# Fitting a minibinder to a tail assembly chaperone

The surface we want to cover on this tail assembly chaperone is built mostly from helices. They present a patch of hydrophobic side chains, with polar groups and loops around it. Our binder is a small helical protein of 67 residues.

The target sequence: MSPVRAIDKLKQAFNVEERSSYSVFKGDELILKIFWSPLTIADRDTINSTLIAMNKGQDEGSLDFALQVIVTKAEDETGTKMFTSGDLPALRREIPLAVLLDIMTKMQGVGEEESPDAVKS

The starting binder: MLMFGVLGVSGAEVERLLNETDDADEIVERLAPSMSGITDPELLDPSKNALRGFFRAVLRNRREARQ

In silico complex, binder last:
């Protein structure tokens, strides 16, 4: 009988239960179901550092930043990261752009305004 | 909501802008006032560059999907 720690209550309520998902299909076949949690301070720090590093070393208009966001945040159902930095070359060279853009836009929430009057969290 | 959440930009606003214009630079400049939550001026230009690249790709993909 271990007491539930405050941090575990917060993680369950605001991280685990607030995970989003998107299912990537090819026709009727489910290929991949991607999960991601809400932004954390660590995510913001990683994203900011990546933005600064990429701006110093690359031309304007690259998709590499958006691709890095996928690698950083995409998880399977158990919360295990789906990709590593080692997957970036294959993502860039072997996955159709339209598929990557679909994933990117869904993970960014484009076209999904939580309209509700419903509950705010 | 990942990159947009860091920048303080609403996904619904982005979708509206993507439907109003085919010009990625215009979208970025119209979103720039909404990015006032960025407190580190070193991040403003990198953020705009990342958004510009993303919007160029999205707009091109939407045009190609229409045909």
């Amino acid at each position: 009988m271990s007491p539930v720690r405050a941090i575990d209550k917060l993680k369950q309520a605001f991280n685990v239960e607030e995970r989003s998902s998107y299912s990537v299909f090819k026709g009727d076949e489910l290929i991949l179901k991607i999960f991601w949690s809400p932004l954390t301070i660590a995510d913001r720090d990683t994203i900011n550092s990546t933005l600064i590093a990429m701006n110093k070393g690359q031309d304007e208009g690259s998709l590499d930043f958006a691709l890095q966001v996928i690698v950083t945040k995409a998880e399977d159902e158990t919360g295990t990261k789906m990709f590593t930095s080692g997957d970036l070359p294959a993502l860039r060279r072997e996955i159709p752009l339209a598929v990557l853009l679909d994933i990117m836009t869904k993970m960014q929430g484009v076209g999904e305004e939580e309209s509700p009057d419903a509950v705010k969290s | 909501m990942l990159m947009f959440g860091v920048l303080g930009v609403s996904g619904a606003e982005v979708e509206r802008l993507l439907n109003e214009t085919d010009d990625a630079d215009e979208i970025v400049e119209r979103l720039a006032p909404s990015m006032s939550g960025i407190t580190d001026p070193e991040l403003l230009d990198p953020s705009k560059n990342a958004l510009r690249g993303f919007f160029r790709a999205v707009l091109r993909n939407r045009r190609e999907a229409r045909q």

Two parts of the binder make most of the contact. Its N-terminus and helix 1 lie against target L39, F65 and Q108, while helix 4 runs past target L51, N55 and M104. Every structure and every verdict on binding here is computed, not measured. We compare each mutant with the best design so far, which we call the reference, and all changes are in the binder.

## 1. N19D and N49R

We begin with N19D in helix 2 and N49R in helix 4, and predicted binding is about the same. Position 19 has no steady target contact either way. Arginine keeps the asparagine's hydrogen bond to target N55, although target E60 loses its packing with position 49 and its salt bridge to binder R52. The starting design remains the reference.

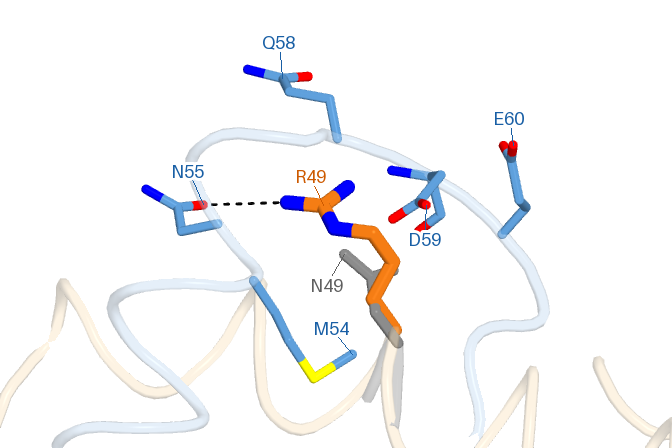
N49R, with the old side chain in gray, the new one in orange and target residues, including N55 and E60, in blue. Only one of the repeated predictions is pictured each time, with dashes for its possible hydrogen bonds; the description keeps to bonds found in a majority of the models.

## 2. E42D

E42D, in helix 4, leaves the prediction essentially level. Neither acid holds a steady contact with the target, so shortening the side chain probably has little to disturb.

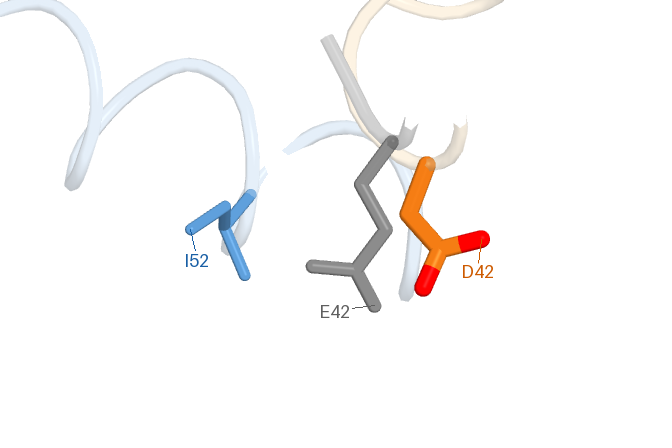
E42D beside target I52.

## 3. L43K and F54S

Combining L43K and F54S in helix 4 brings a large predicted loss. In the reference, the leucine rests on target N48 and I52, and the phenylalanine on target M104 and T105. The mutant cannot be placed reliably. Making hydrophobic contacts polar is a plausible cause, but we cannot divide the blame.

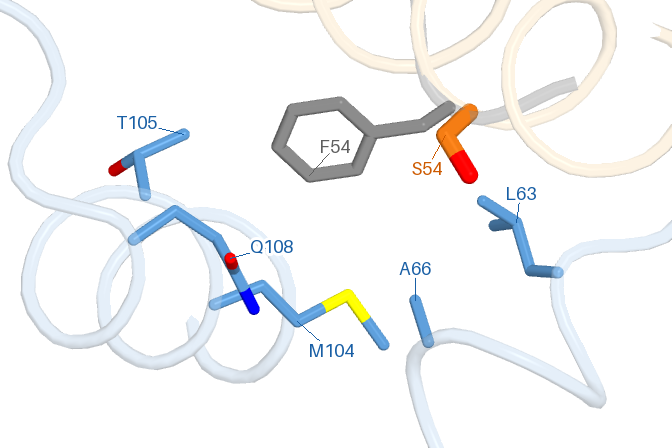
F54S laid onto the reference pose, near target M104 and T105.

## 4. G37K and A50F

G37K in a loop, together with A50F in helix 4, gives a large predicted gain. The glycine only grazes target R44, and the lysine finds no steady partner. But where alanine reaches just target F65, phenylalanine spans L51, F65 and A66. Binder M3 also picks up target A66 and V69. Better filling of this hydrophobic patch is the likely explanation, though neither change is tested alone. Both enter the new reference.

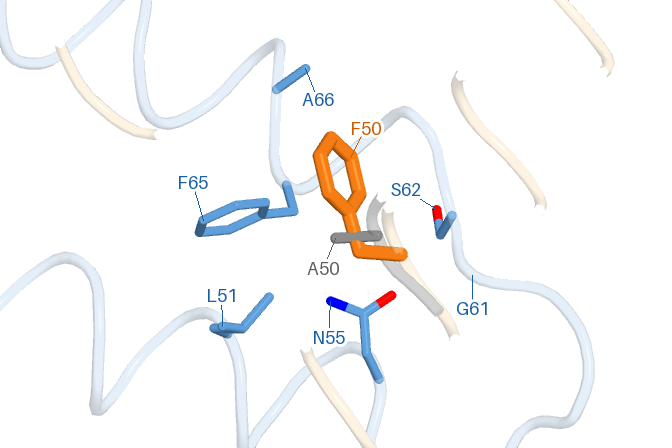
A50F among target L51, F65 and A66.

## 5. G11I

With G11I in helix 2, we get a large predicted loss. Glycine just brushes target Q108, G109 and V110. Isoleucine packs against G109 and V110, but binder V14 loses its own hold on V110. A new contact can come at a neighbor's expense, and the helix probably needs the clearance that glycine leaves.

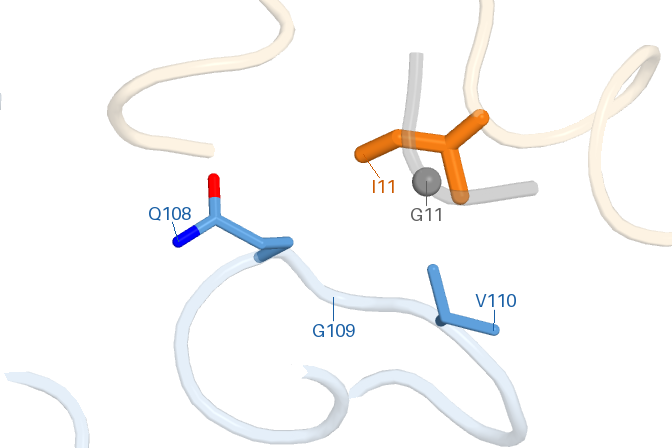
G11I beside target Q108, G109 and V110.

## 6. N49H and G53K

Next come N49H and G53K, both in helix 4, and the predicted loss is large. Binder N49 hydrogen-bonds to the target backbone at N55 and Q58, while binder G53 lightly touches target E60 and G61. No dependable pose emerges for the mutant. Either larger side chain might crowd this stretch of the target.

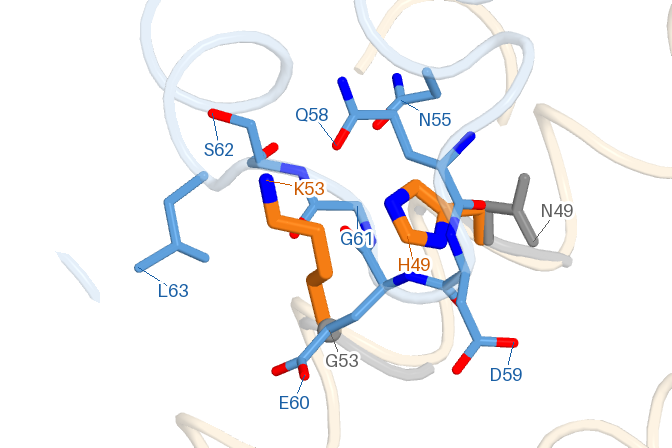
N49H and G53K laid onto the reference pose, near target N55, Q58, E60 and G61.

## 7. F54K

F54K, on its own in helix 4, produces a large predicted loss. The ring that lies on target M104 and T105 is gone, and the binder's placement becomes uncertain. Here we can point to a single position: a flexible, charged side chain seems a poor substitute for an aromatic ring on this largely nonpolar surface.

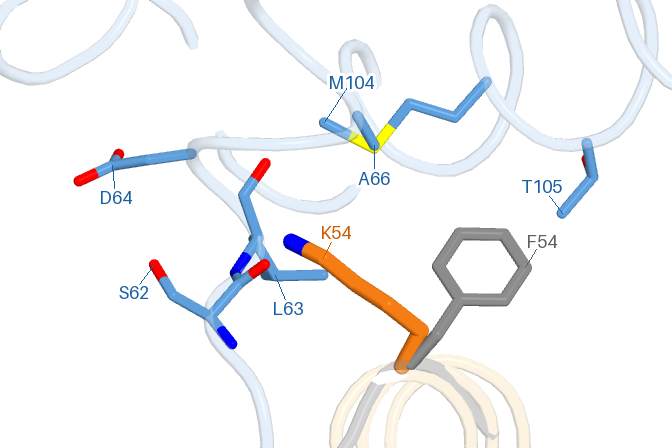
F54K laid onto the reference pose, among target L63, M104 and T105.

## 8. M3T and N49R

Pair M3T in helix 1 with N49R in helix 4, and a large predicted loss follows. The methionine stretches across target F65, A66, V69 and Q108, and the asparagine bonds to the target backbone. The mutant has no trustworthy pose. Short, branched threonine is the stronger suspect because mutant 1 tolerates N49R, although that is on a different background.

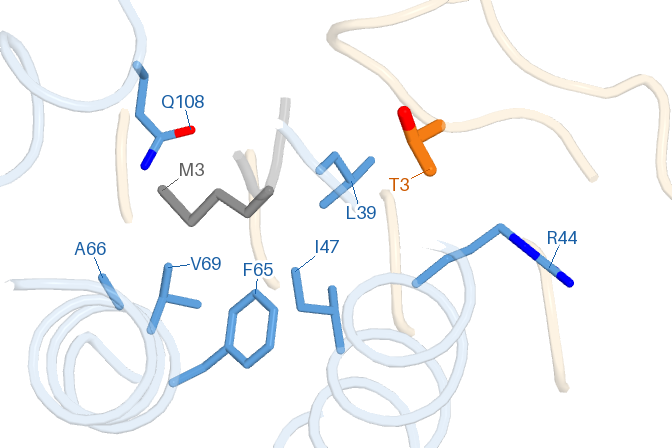
M3T laid onto the reference pose, near target F65, A66, V69 and Q108.

## 9. F50I and R52H

The helix 4 changes F50I and R52H give a predicted loss. Isoleucine keeps target L51 and F65 and adds S62, but misses A66. Histidine gives up the arginine's salt bridge and hydrogen bond to target D59. Shorter hydrophobic reach, lost charge pairing or both could be responsible.

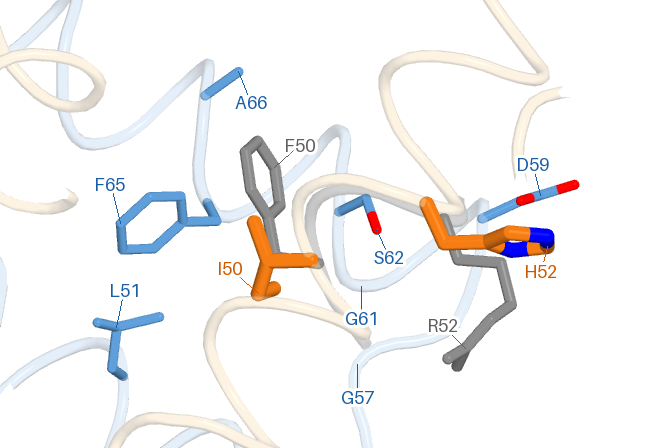
F50I and R52H with target L51, D59, F65 and A66.

## 10. F4S and N49Q

For F4S in helix 1 with N49Q in helix 4, the prediction is a large loss. Binder F4 normally lies against target Q108 and V110, a surface serine is probably too small to cover. Glutamine keeps the amide of binder N49 but may overshoot its backbone partners. Without a reliable pose, both ideas remain inferences.

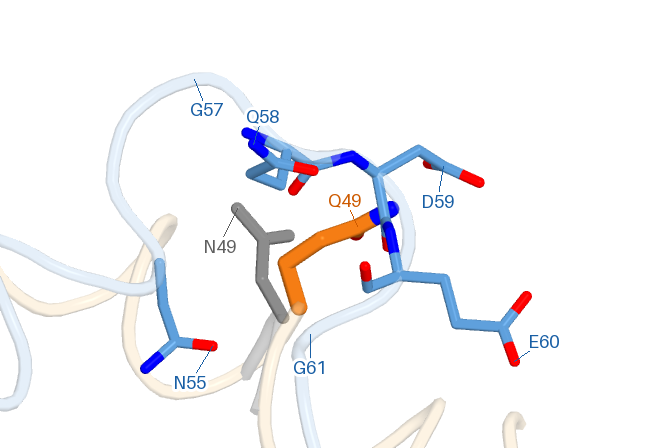
N49Q laid onto the reference pose, near target N55, Q58 and D59.

## 11. L2Q and G11Y

L2Q in the N-terminal loop and G11Y in helix 2 add up to a large predicted loss. The leucine nestles among target W36, V69, K73 and M107, while the glycine skims the target loop around G109. The mutant finds no convincing placement. Polarity at the first site and bulk at the second are both plausible causes.

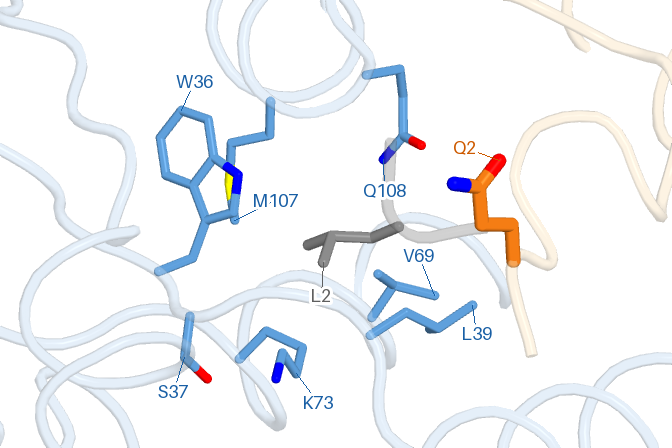
L2Q laid onto the reference pose, among target W36, V69, K73 and M107.

## 12. S47V and F54W

Making S47V and F54W in helix 4 leads to a large predicted loss. Position 47 hardly touches target L51 in either form. Tryptophan keeps target T105 but loses M104, and binder E15 comes away from target G111. The bigger ring may fit poorly, which would mean that being aromatic is not enough here.

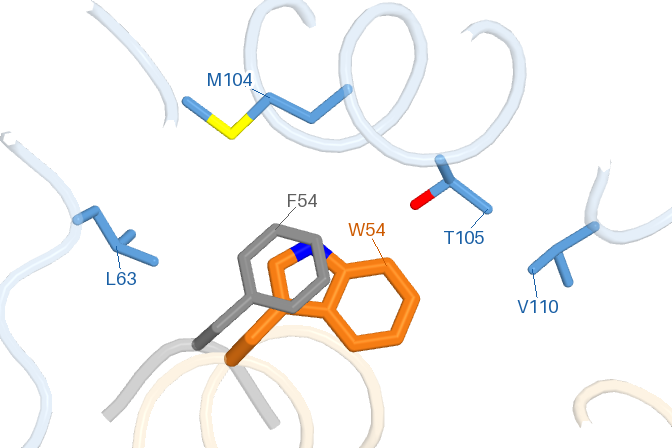
F54W with target L63, M104, T105 and V110.

## 13. P46A

P46A, in helix 4, yields a predicted gain. Proline contacts target L51, I52, N55 and K56, whereas alanine keeps only L51 and N55. Around it, binder L43 reaches target L51 and binder F50 adds packing and a backbone hydrogen bond to target S62, while binder N49 sheds some loop contacts. Perhaps removing proline's rigid ring lets the helix settle more comfortably. This mutant becomes the reference.

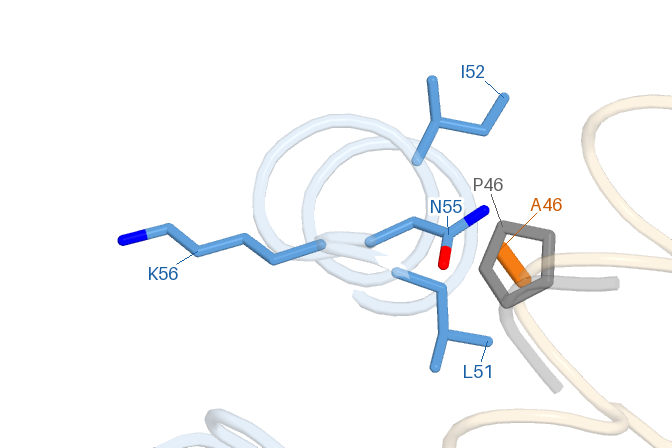
P46A beside target L51, I52, N55 and K56.

## 14. M1Y and N61M

M1Y at the N-terminus, with N61M in helix 4, comes out as a large predicted loss. Tyrosine lies against target Q108 and G109, but the backbone hydrogen bond from position 1 to target M107 disappears, as does that from binder F50 to target S62. Position 61 keeps target A98 and L101. The missing bonds may contribute, but they hardly explain so large an effect.

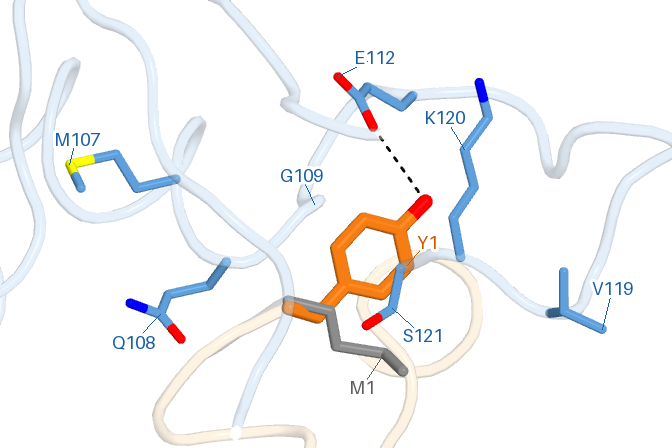
M1Y near target M107, Q108 and G109.

## 15. F4V and V14I

F4V in helix 1 and V14I in helix 2 result in a predicted loss. Position 14 still meets target V110. Position 4, however, loses V110 and its backbone hydrogen bond to target Q108, which it now only grazes. Binder L2 also leaves target W36, V69 and K73, suggesting that the phenylalanine helps seat the whole N-terminus.

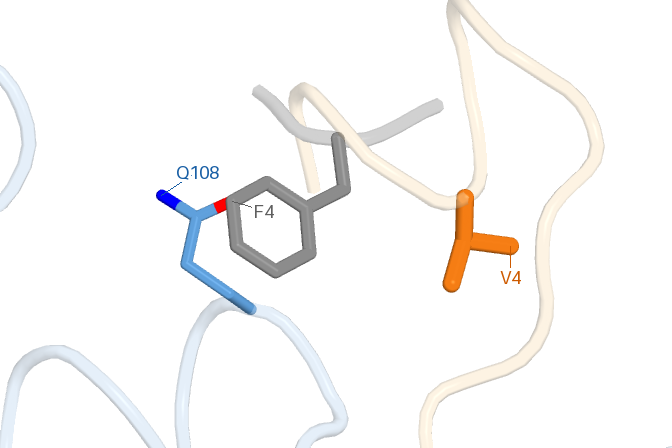
F4V beside target Q108, with the old binder laid onto the new pose.

## 16. V6L and L7M

From V6L and L7M, neighbors in helix 1, we get a predicted gain. Leucine meets the same target residues as valine: L39, R44 and I47. Position 7 stays at the fringe of target L51, and binder L43 loses its contact there. These contacts do not explain the gain, though leucine may fill the space better or favor the helix. We carry both changes into the reference.

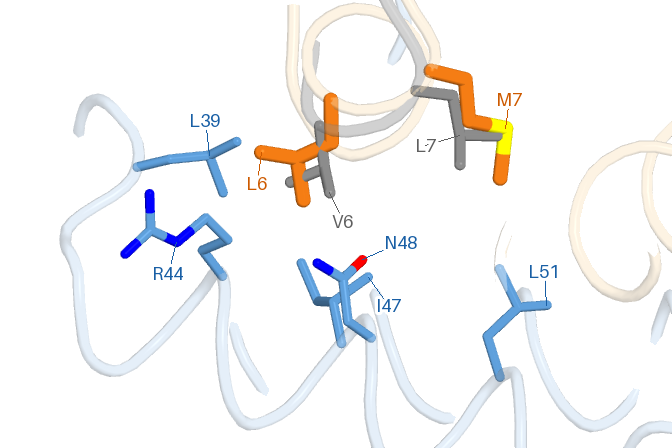
V6L and L7M with target L39, R44, I47 and L51.

## 17. F54Y and R56G

Together, F54Y and R56G in helix 4 show a predicted loss. Tyrosine keeps target M104, trades A66 for L63 and hydrogen-bonds to T105. Glycine removes the arginine's salt bridge to target D59 and may loosen the helix. New polar contacts, including a salt bridge from binder E42 to target K56, apparently do not compensate, and either change could be at fault.

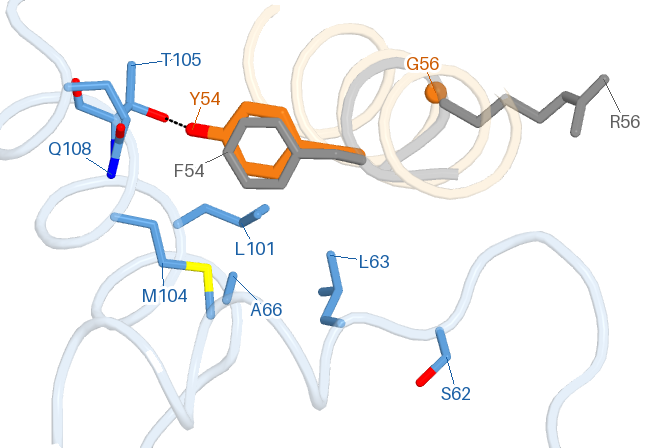
F54Y and R56G with target L63, A66, M104 and T105.

## 18. A46F and N49L

A46F with N49L, in helix 4, registers a large predicted loss. In the reference, the alanine sits against target L51, I52 and N55, and the asparagine hydrogen-bonds to N55. The mutant's pose is unresolved. Phenylalanine may be too bulky, and leucine's side chain cannot form a hydrogen bond.

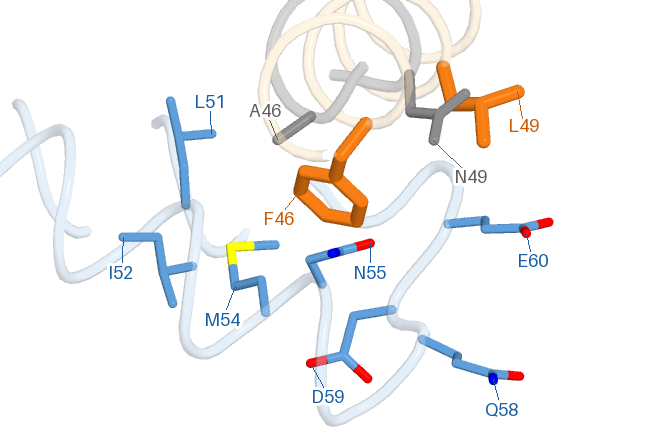
A46F and N49L laid onto the reference pose, near target L51, I52, N55 and Q58.

## The resulting design

The best design is mutant 16, which carries V6L, L7M, G37K, P46A and A50F. It shows a large predicted gain over the start, and its interface is modelled with confidence.

Its sequence: MLMFGLMGVSGAEVERLLNETDDADEIVERLAPSMSKITDPELLDASKNFLRGFFRAVLRNRREARQ

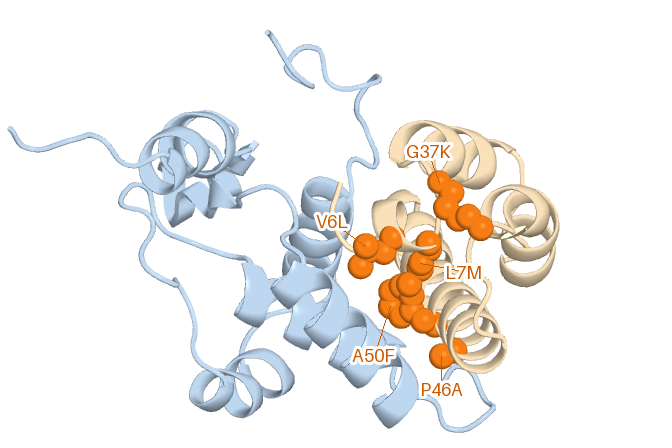
The whole final complex, with the target in pale blue, the binder in pale orange and the side chains that differ from the start as orange spheres.

## What this target wants

At the binder's N-terminal end, the predictions favor a run of hydrophobic side chains. Binder L2 lies against target W36 and V69, binder M3 against target F65, and binder F4 against target Q108 and V110, with backbone hydrogen bonds to Q108 alongside. Binder L6, favored together with M7, covers target L39 and I47.

On helix 4, they favor phenylalanine at position 50, over target L51 and F65, and at position 54, over target M104 and T105. Close approaches seem to suit small residues: glycine at binder position 11 and alanine at 46. At the polar edge, the best design pairs binder N49 with target N55 and binder R56 with target D59, though neither contact is tested alone.

The clearest things to avoid are lysine at binder position 54 and bulk at 11. The paired changes also argue, less directly, against shrinking positions 2 to 4 or making them polar, and against enlarging the ring at 54. In these predictions, the target rewards hydrophobic side chains sized to the space it offers.